A binder for this site on the gamma subunit of bacterial 4-hydroxybenzoyl-CoA reductase faces a mixed chemical problem. Greasy leucine, valine and proline side chains lie among arginines and loop backbone, so covering the nonpolar surface risks cutting polar groups off from water without giving them a partner. Every structure and binding effect described here was computed, and none was measured.

Target sequence: MKRLITLNINGQDFDLAVSPRDLLVDVIRRKVGLTGTKKGCGQGDCGACTVLVDGRPVLSCLTLAVAAQGKKIQTIEGFSEGEKLHPIQASFVEHGAVQCGFCTPGMILSAKALLDRSPDPSEEEIKRGIAGNLCRCTGYKKIVESIEAAAEKLAAREEGRMS

Starting binder, a 72-residue minibinder: PGNVFFRGNKGINVDAIEEIVAELRRDPGSYSERELRRLRRIFRLTLEHNPDAAERDRRRIRRSLRALERFL

The predicted pose of the binder on its target:
Amino acid sequence: MKRLITLNINGQDFDLAVSPRDLLVDVIRRKVGLTGTKKGCGQGDCGACTVLVDGRPVLSCLTLAVAAQGKKIQTIEGFSEGEKLHPIQASFVEHGAVQCGFCTPGMILSAKALLDRSPDPSEEEIKRGIAGNLCRCTGYKKIVESIEAAAEKLAAREEGRMS
Amino acid sequence: PGNVFFRGNKGINVDAIEEIVAELRRDPGSYSERELRRLRRIFRLTLEHNPDAAERDRRRIRRSLRALERFL
């Protein structure tokens, strides 16, 4: 049985007809057409499906779409700052942390959630913050370096605002 | 540690969980074994990540989980 729900995705409301069993990942990709969120294992093991829900990383492949009502959903498509890459995205590109790109959307969003709560993370904090995201194509070291450099870029932006 | 499951008592949709089980009872052939295993995981994670939810709601989810498991 389908029901009409409203999802807020990247600051925009979408009125969608969904079944109670519909998964958030499938609604985002197939009904909204935002294919930057990737389906991987479908069982919560790889993290490729990670989106932000109210600023927290969430496995969209293990989330019923109806459970996301009333929340703010952010996908990689909403991550850009106009024509410029977000500092996190730019850092991943600059440090060669993008190979096939399959893990990249989930990894960037997990890094965003980490850096929002720990603006100058230790290497161990970085590893814990991305522990739920697997990447077979890109070296783990490059991903950690990208997040460290992103933290520096973000800190520099904040210092400029305060001085 | 690992992936963060969606948490929050207002993110629980117990009516939808019960409707899934009702639909499964009416038409079990419309659900694959893979879908059933995923729903079991979703129901378990919903309980695990919402310990502060109303006990009535938690009982409804546990009952739905048991009913789902009978099809596995």

At the start, the binder's first helix set Ile20 against target Pro20, Arg21 and Leu64, while its Glu19 formed a salt bridge with target Arg3. The second helix gathered Arg38, Arg41, Ile42 and Leu45 around target Leu62. Each trial made swaps in the running best, initially this design, and was compared with it.

## Trial 1: positions 6 and 23

Swapping Phe6 to His and Glu23 to Thr was predicted to impair binding severely. Phe6 had rested on target Val58, and Glu23 had only grazed target Met1 and Arg21. The variant had no reliable pose, so blame could not be divided between lost hydrophobicity and lost charge.

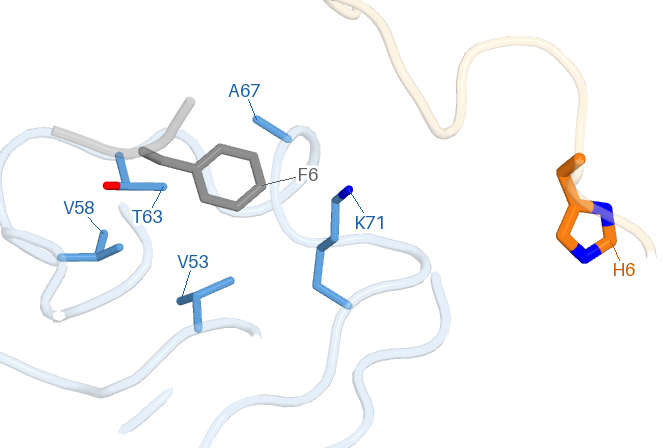
Phe6 to His on the earlier pose near target Val53 and Val58, with the old side chain gray, the new one orange and target residues blue. Dashes in these pictures mark polar contacts in a single prediction; the description keeps to bonds found in a majority of the models.

## Trial 2: positions 17 and 31

With Ile17 to Val and Tyr31 to Ile, predicted affinity hardly changed. Val17 gave up a marginal touch on target Leu64. Ile31 still lay against target Arg21 but lacked the tyrosine's hydrogen bond, suggesting that bond was dispensable. Neither swap was kept.

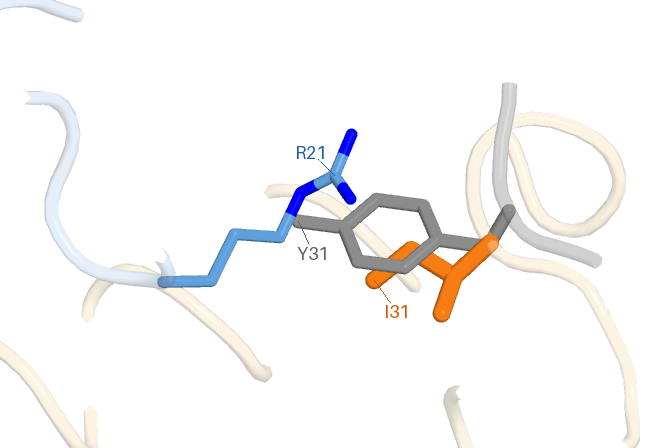
Tyr31 to Ile beside target Arg21.

## Trial 3: positions 41 and 45

Arg41 to Val and Leu45 to Met left the design about level by the score. Both new side chains still covered target Leu62, which may explain why losing Arg41's hydrogen bond to the backbone of target Gln43 was tolerated. The start remained the running best.

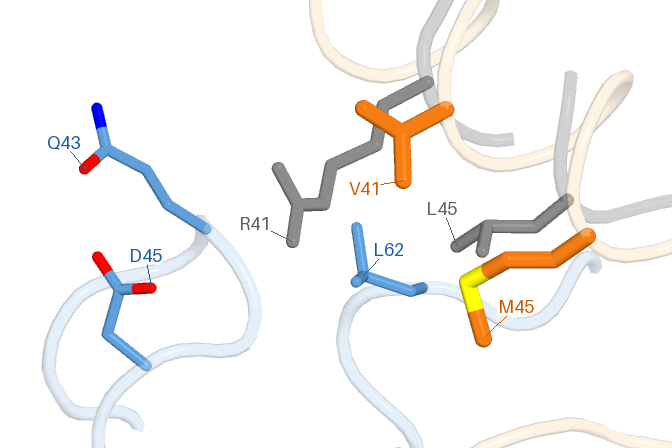
Arg41 to Val and Leu45 to Met near target Gln43, Asp45 and Leu62.

## Trial 4: positions 35 and 41

Glu35 to Trp with Arg41 to Gln made the design far less likely to bind, by the model. No credible pose emerged. Glu35 had merely brushed target Arg21, but since position 41 had already tolerated valine, the bulky, uncharged tryptophan was a reasonable suspect.

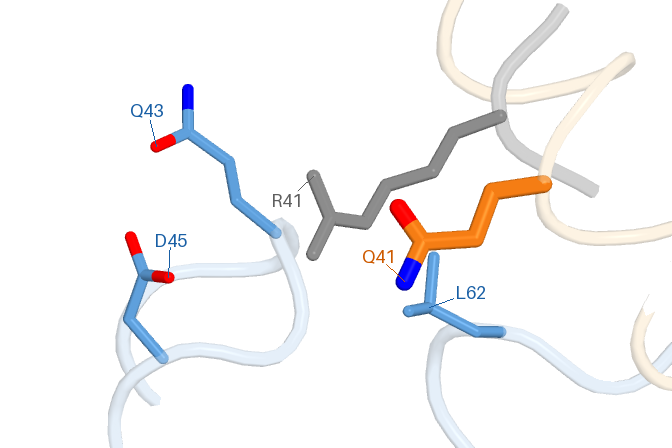
Arg41 to Gln near target Gln43, Asp45 and Leu62.

## Trial 5: positions 35 and 42

Predicted affinity decreased sharply with Glu35 to Arg and Ile42 to Thr. The model could not place this binder with confidence. Arg35 might have repelled target Arg21, while threonine put a hydroxyl where isoleucine had covered target Leu62 and Leu64.

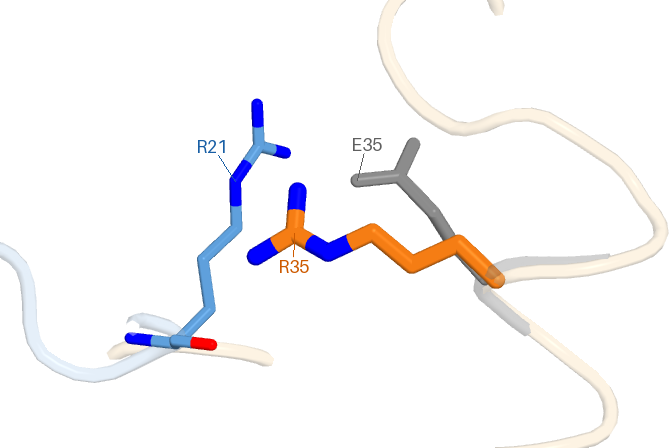
Glu35 to Arg on the earlier pose, beside target Arg21.

## Trial 6: positions 8 and 31

Gly8 to Glu and Tyr31 to Phe were predicted to improve binding. Gly8 had made no lasting contact, whereas Glu8 formed salt bridges with target Arg56 and Arg117. Phe31 stayed against target Arg21 without the hydrogen bond. The pose shifted, bringing binder Lys10 onto target Arg56 and letting binder Asn13 hydrogen-bond to the backbone of target Val66. The new charge pairing plausibly helped, though it was not tested alone. Both swaps entered the running best.

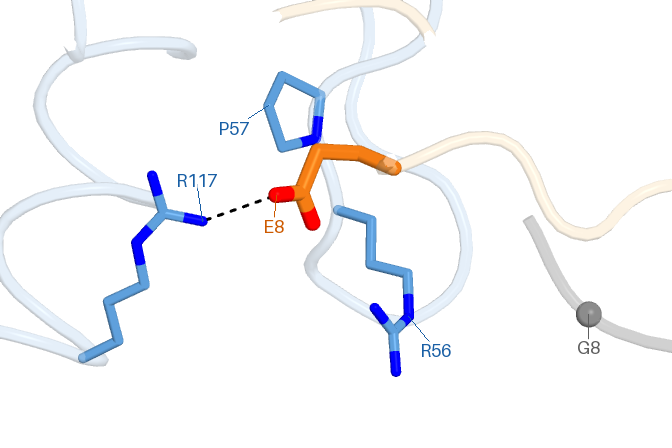
Gly8 to Glu near target Arg56 and Arg117, with the old binder laid onto the new pose.

## Trial 7: positions 13 and 45

Asn13 to Ser with Leu45 to Phe proved inferior by the score. Asn13 had bonded to target Val66 and nestled against it and Ala67; the shorter serine only skimmed Ala67. Phe45 reached target Leu59 as well as Leu62, but the pose moved and binder Arg38 left Leu62. The extra reach apparently did not offset these losses.

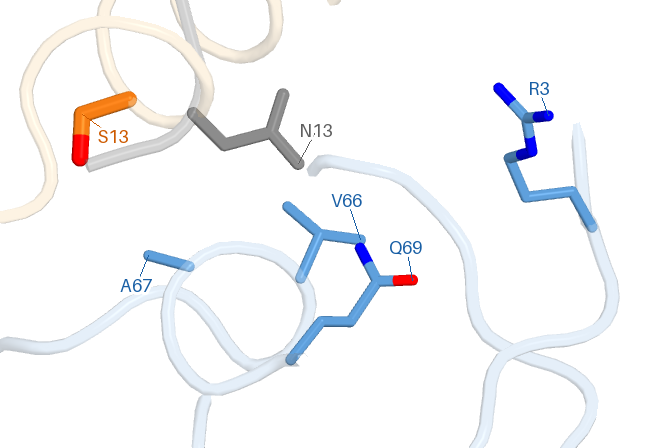
Asn13 to Ser near target Val66 and Ala67.

## Trial 8: positions 23 and 35

Glu23 to Gly and Glu35 to Lys were predicted to diminish binding greatly. In the running best, Glu35 had formed a salt bridge with target Arg21, and Glu23 had lain at that arginine's edge. The variant lacked a dependable pose, perhaps because both acids were gone or because glycine loosened the helix.

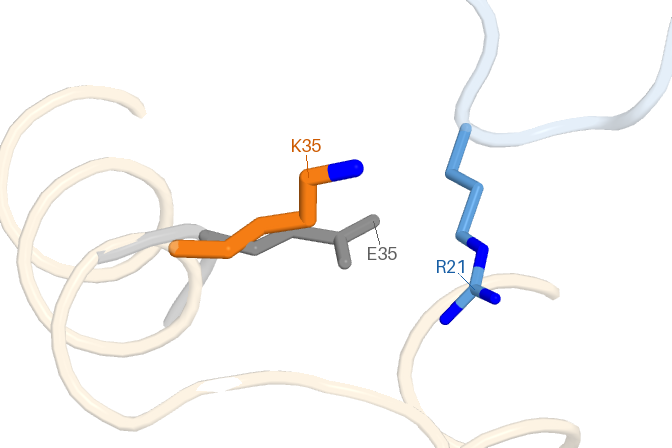
Glu35 to Lys on the earlier pose, beside target Arg21.

## Trial 9: positions 20 and 23

After Ile20 to Tyr and Glu23 to Tyr, the design was much less likely to bind, by the model. Ile20 had fitted among target Pro20, Arg21 and Leu64. The large rings may have crowded this area, and an acid was lost too, but no trustworthy pose was available to check.

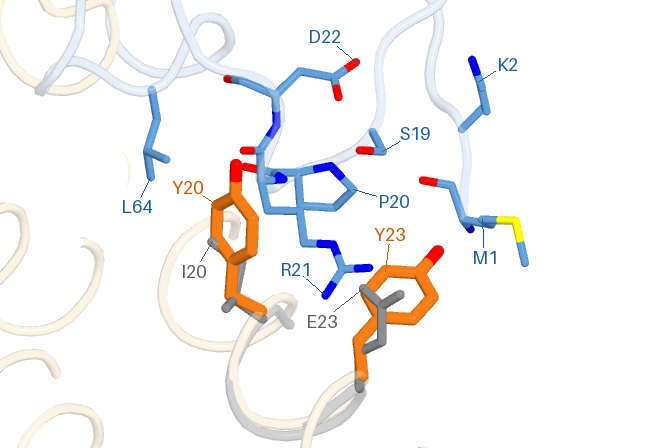
Ile20 to Tyr and Glu23 to Tyr on the earlier pose, near target Pro20, Arg21 and Leu64.

## Trial 10: positions 38 and 41

Predicted affinity decreased with Arg38 to Lys and Arg41 to His. Lys38 preserved the hydrogen bond to the backbone of target Gly42, while His41 kept contact with target Leu62 but lost the bond to Gln43. Valine had lost that bond at little cost, so the shifted pose, which broke binder Asn13's bond to target Val66, may have mattered more.

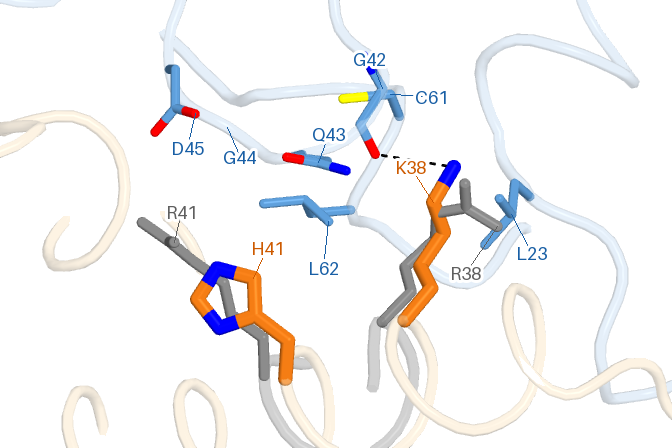
Arg38 to Lys and Arg41 to His near target Gly42, Gln43 and Leu62.

## Trial 11: positions 20 and 42

The swaps Ile20 to Ser and Ile42 to Ala were far inferior by the score. Both isoleucines had touched target Leu64, from different helices. Shrinking them probably stripped away central hydrophobic contact, and no convincing pose remained.

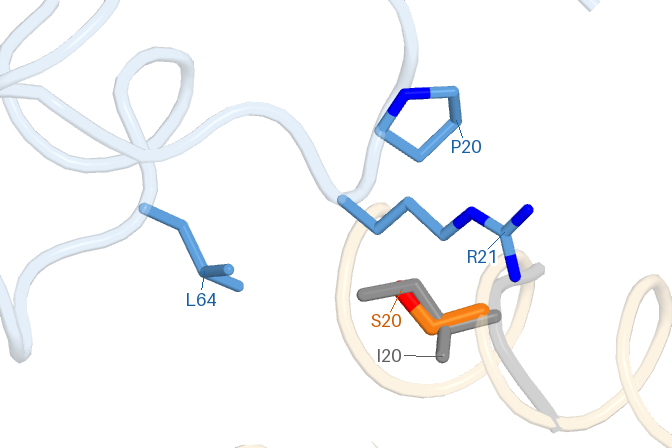
Ile20 to Ser on the earlier pose, near target Pro20, Arg21 and Leu64.

## Trial 12: positions 5 and 6

Phe5 to Tyr and Phe6 to Tyr had little effect on predicted binding. Position 5 lost its contact with target Gly132, while position 6, by then free of the target, came to graze its Pro57 and Arg128. Binder Arg41 gained a salt bridge with target Asp45, but binder Ser30 lost its backbone hydrogen bond to target Arg21. These changes seemed to cancel, and the running best stood.

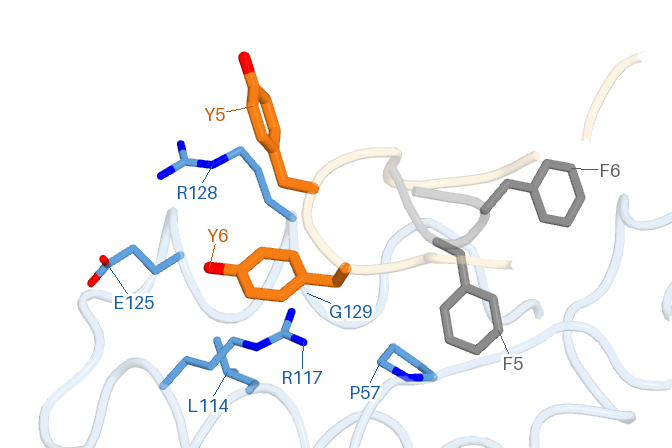
Phe5 to Tyr and Phe6 to Tyr near target Pro57 and Arg128, with the old binder laid onto the new pose.

## Trial 13: positions 23 and 30

Glu23 to Arg with Ser30 to Asp was predicted to impair binding heavily. Both positions had bordered target Arg21, with Ser30 bonding to it through the backbone. No pose could be trusted, but the positive Arg23 seemed a poorer neighbor for that arginine than the negative Asp30.

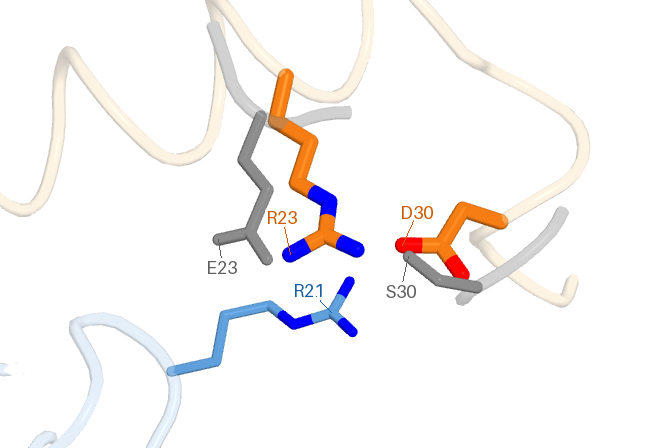
Ser30 to Asp and Glu23 to Arg beside target Arg21.

## Trial 14: positions 19 and 23

Glu19 to Arg and Glu23 to Asn brought a steep decrease in predicted affinity. Glu19's salt bridge with target Arg3 was traded for a likely repulsion, and the acid near target Arg21 was neutralized. The model settled on no firm pose.

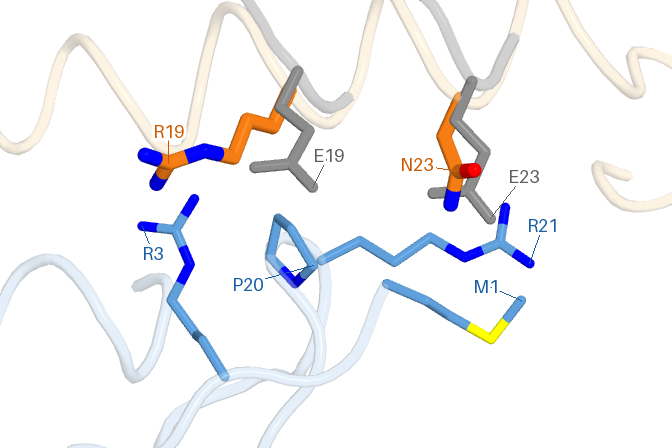
Glu19 to Arg and Glu23 to Asn on the earlier pose, near target Arg3, Pro20 and Arg21.

## Trial 15: positions 10 and 30

Lys10 to Leu and Ser30 to Asp were predicted to boost binding. Asp30 kept the backbone hydrogen bond to target Arg21 and added a salt bridge. Leu10 made no stable target contact, but removed a positive charge that had lain against target Arg56. In the shifted pose, binder Glu8 paired with target Lys71, binder Asn9 bonded to the backbone of target Ala67, and binder Ile12 replaced Asn13 on target Val66.

Both swaps joined the running best. Neither could claim sole credit, but Asp30's presence here pointed to Arg23 as the likelier problem in trial 13.

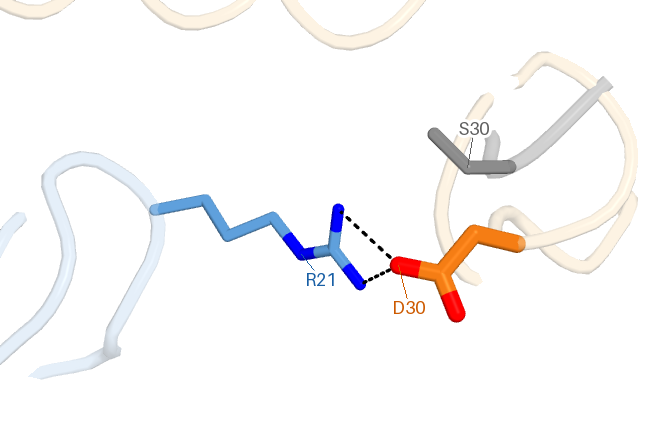
Ser30 to Asp beside target Arg21.

## Trial 16: positions 4 and 19

With Val4 to Ile and Glu19 to Asn, the design was far less likely to bind, by the model. The pose moved, and position 4 lost its faint contacts with target Arg56, Pro57 and Val58. Asn19 still touched target Pro20 but could not form the salt bridge with Arg3, probably the greater loss. Both swaps were dropped.

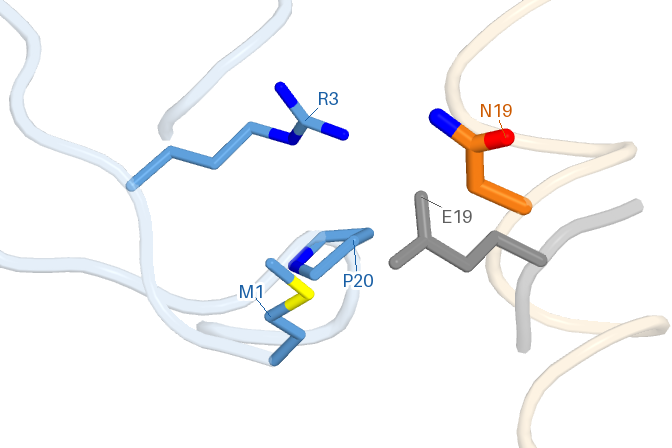
Glu19 to Asn near target Met1, Arg3 and Pro20.

## What this target wants

The overall best came from trial 15 and carried Gly8 to Glu, Lys10 to Leu, Ser30 to Asp and Tyr31 to Phe. It was far superior to the start by the score, with a confidently predicted interface.

Final binder: PGNVFFRENLGINVDAIEEIVAELRRDPGDFSERELRRLRRIFRLTLEHNPDAAERDRRRIRRSLRALERFL

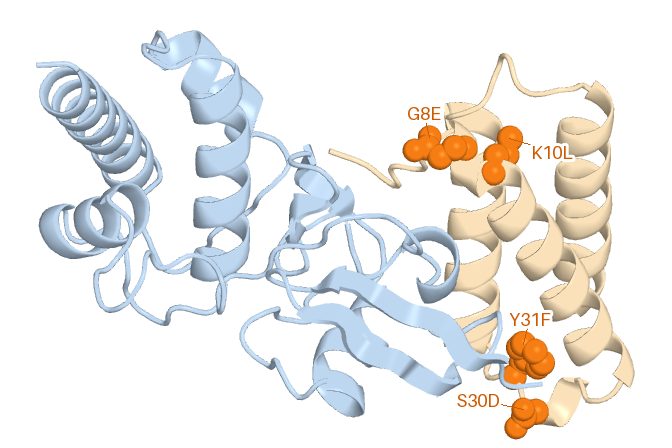
The final complex, with the target pale blue, the binder pale orange and side chains that differ from the start as orange spheres.

The predictions favored a hydrophobic center, with binder Ile20 and Ile42 covering target Pro20, Leu62 and Leu64. Around it, they favored acids facing the target's basic residues: Glu8 at Lys71, Glu19 at Arg3, and Asp30 and Glu35 at Arg21. Binder Glu23 also appeared worth keeping: it ended up bonded to the backbone of target Met1, and every variant replacing it fared much worse.

Binder Asn9, Arg38 and Arg41 supplied hydrogen bonds to the target's backbone, although position 41 tolerated valine. Position 31 accepted an aromatic or aliphatic side chain against target Arg21, with no apparent need for a hydroxyl.

The predictions argued against removing or reversing the acids at binder positions 19, 23 and 35, shrinking either central isoleucine or making it polar, and putting a large ring at position 20. Because every swap came with a partner, these preferences remain inferences from the overall pattern.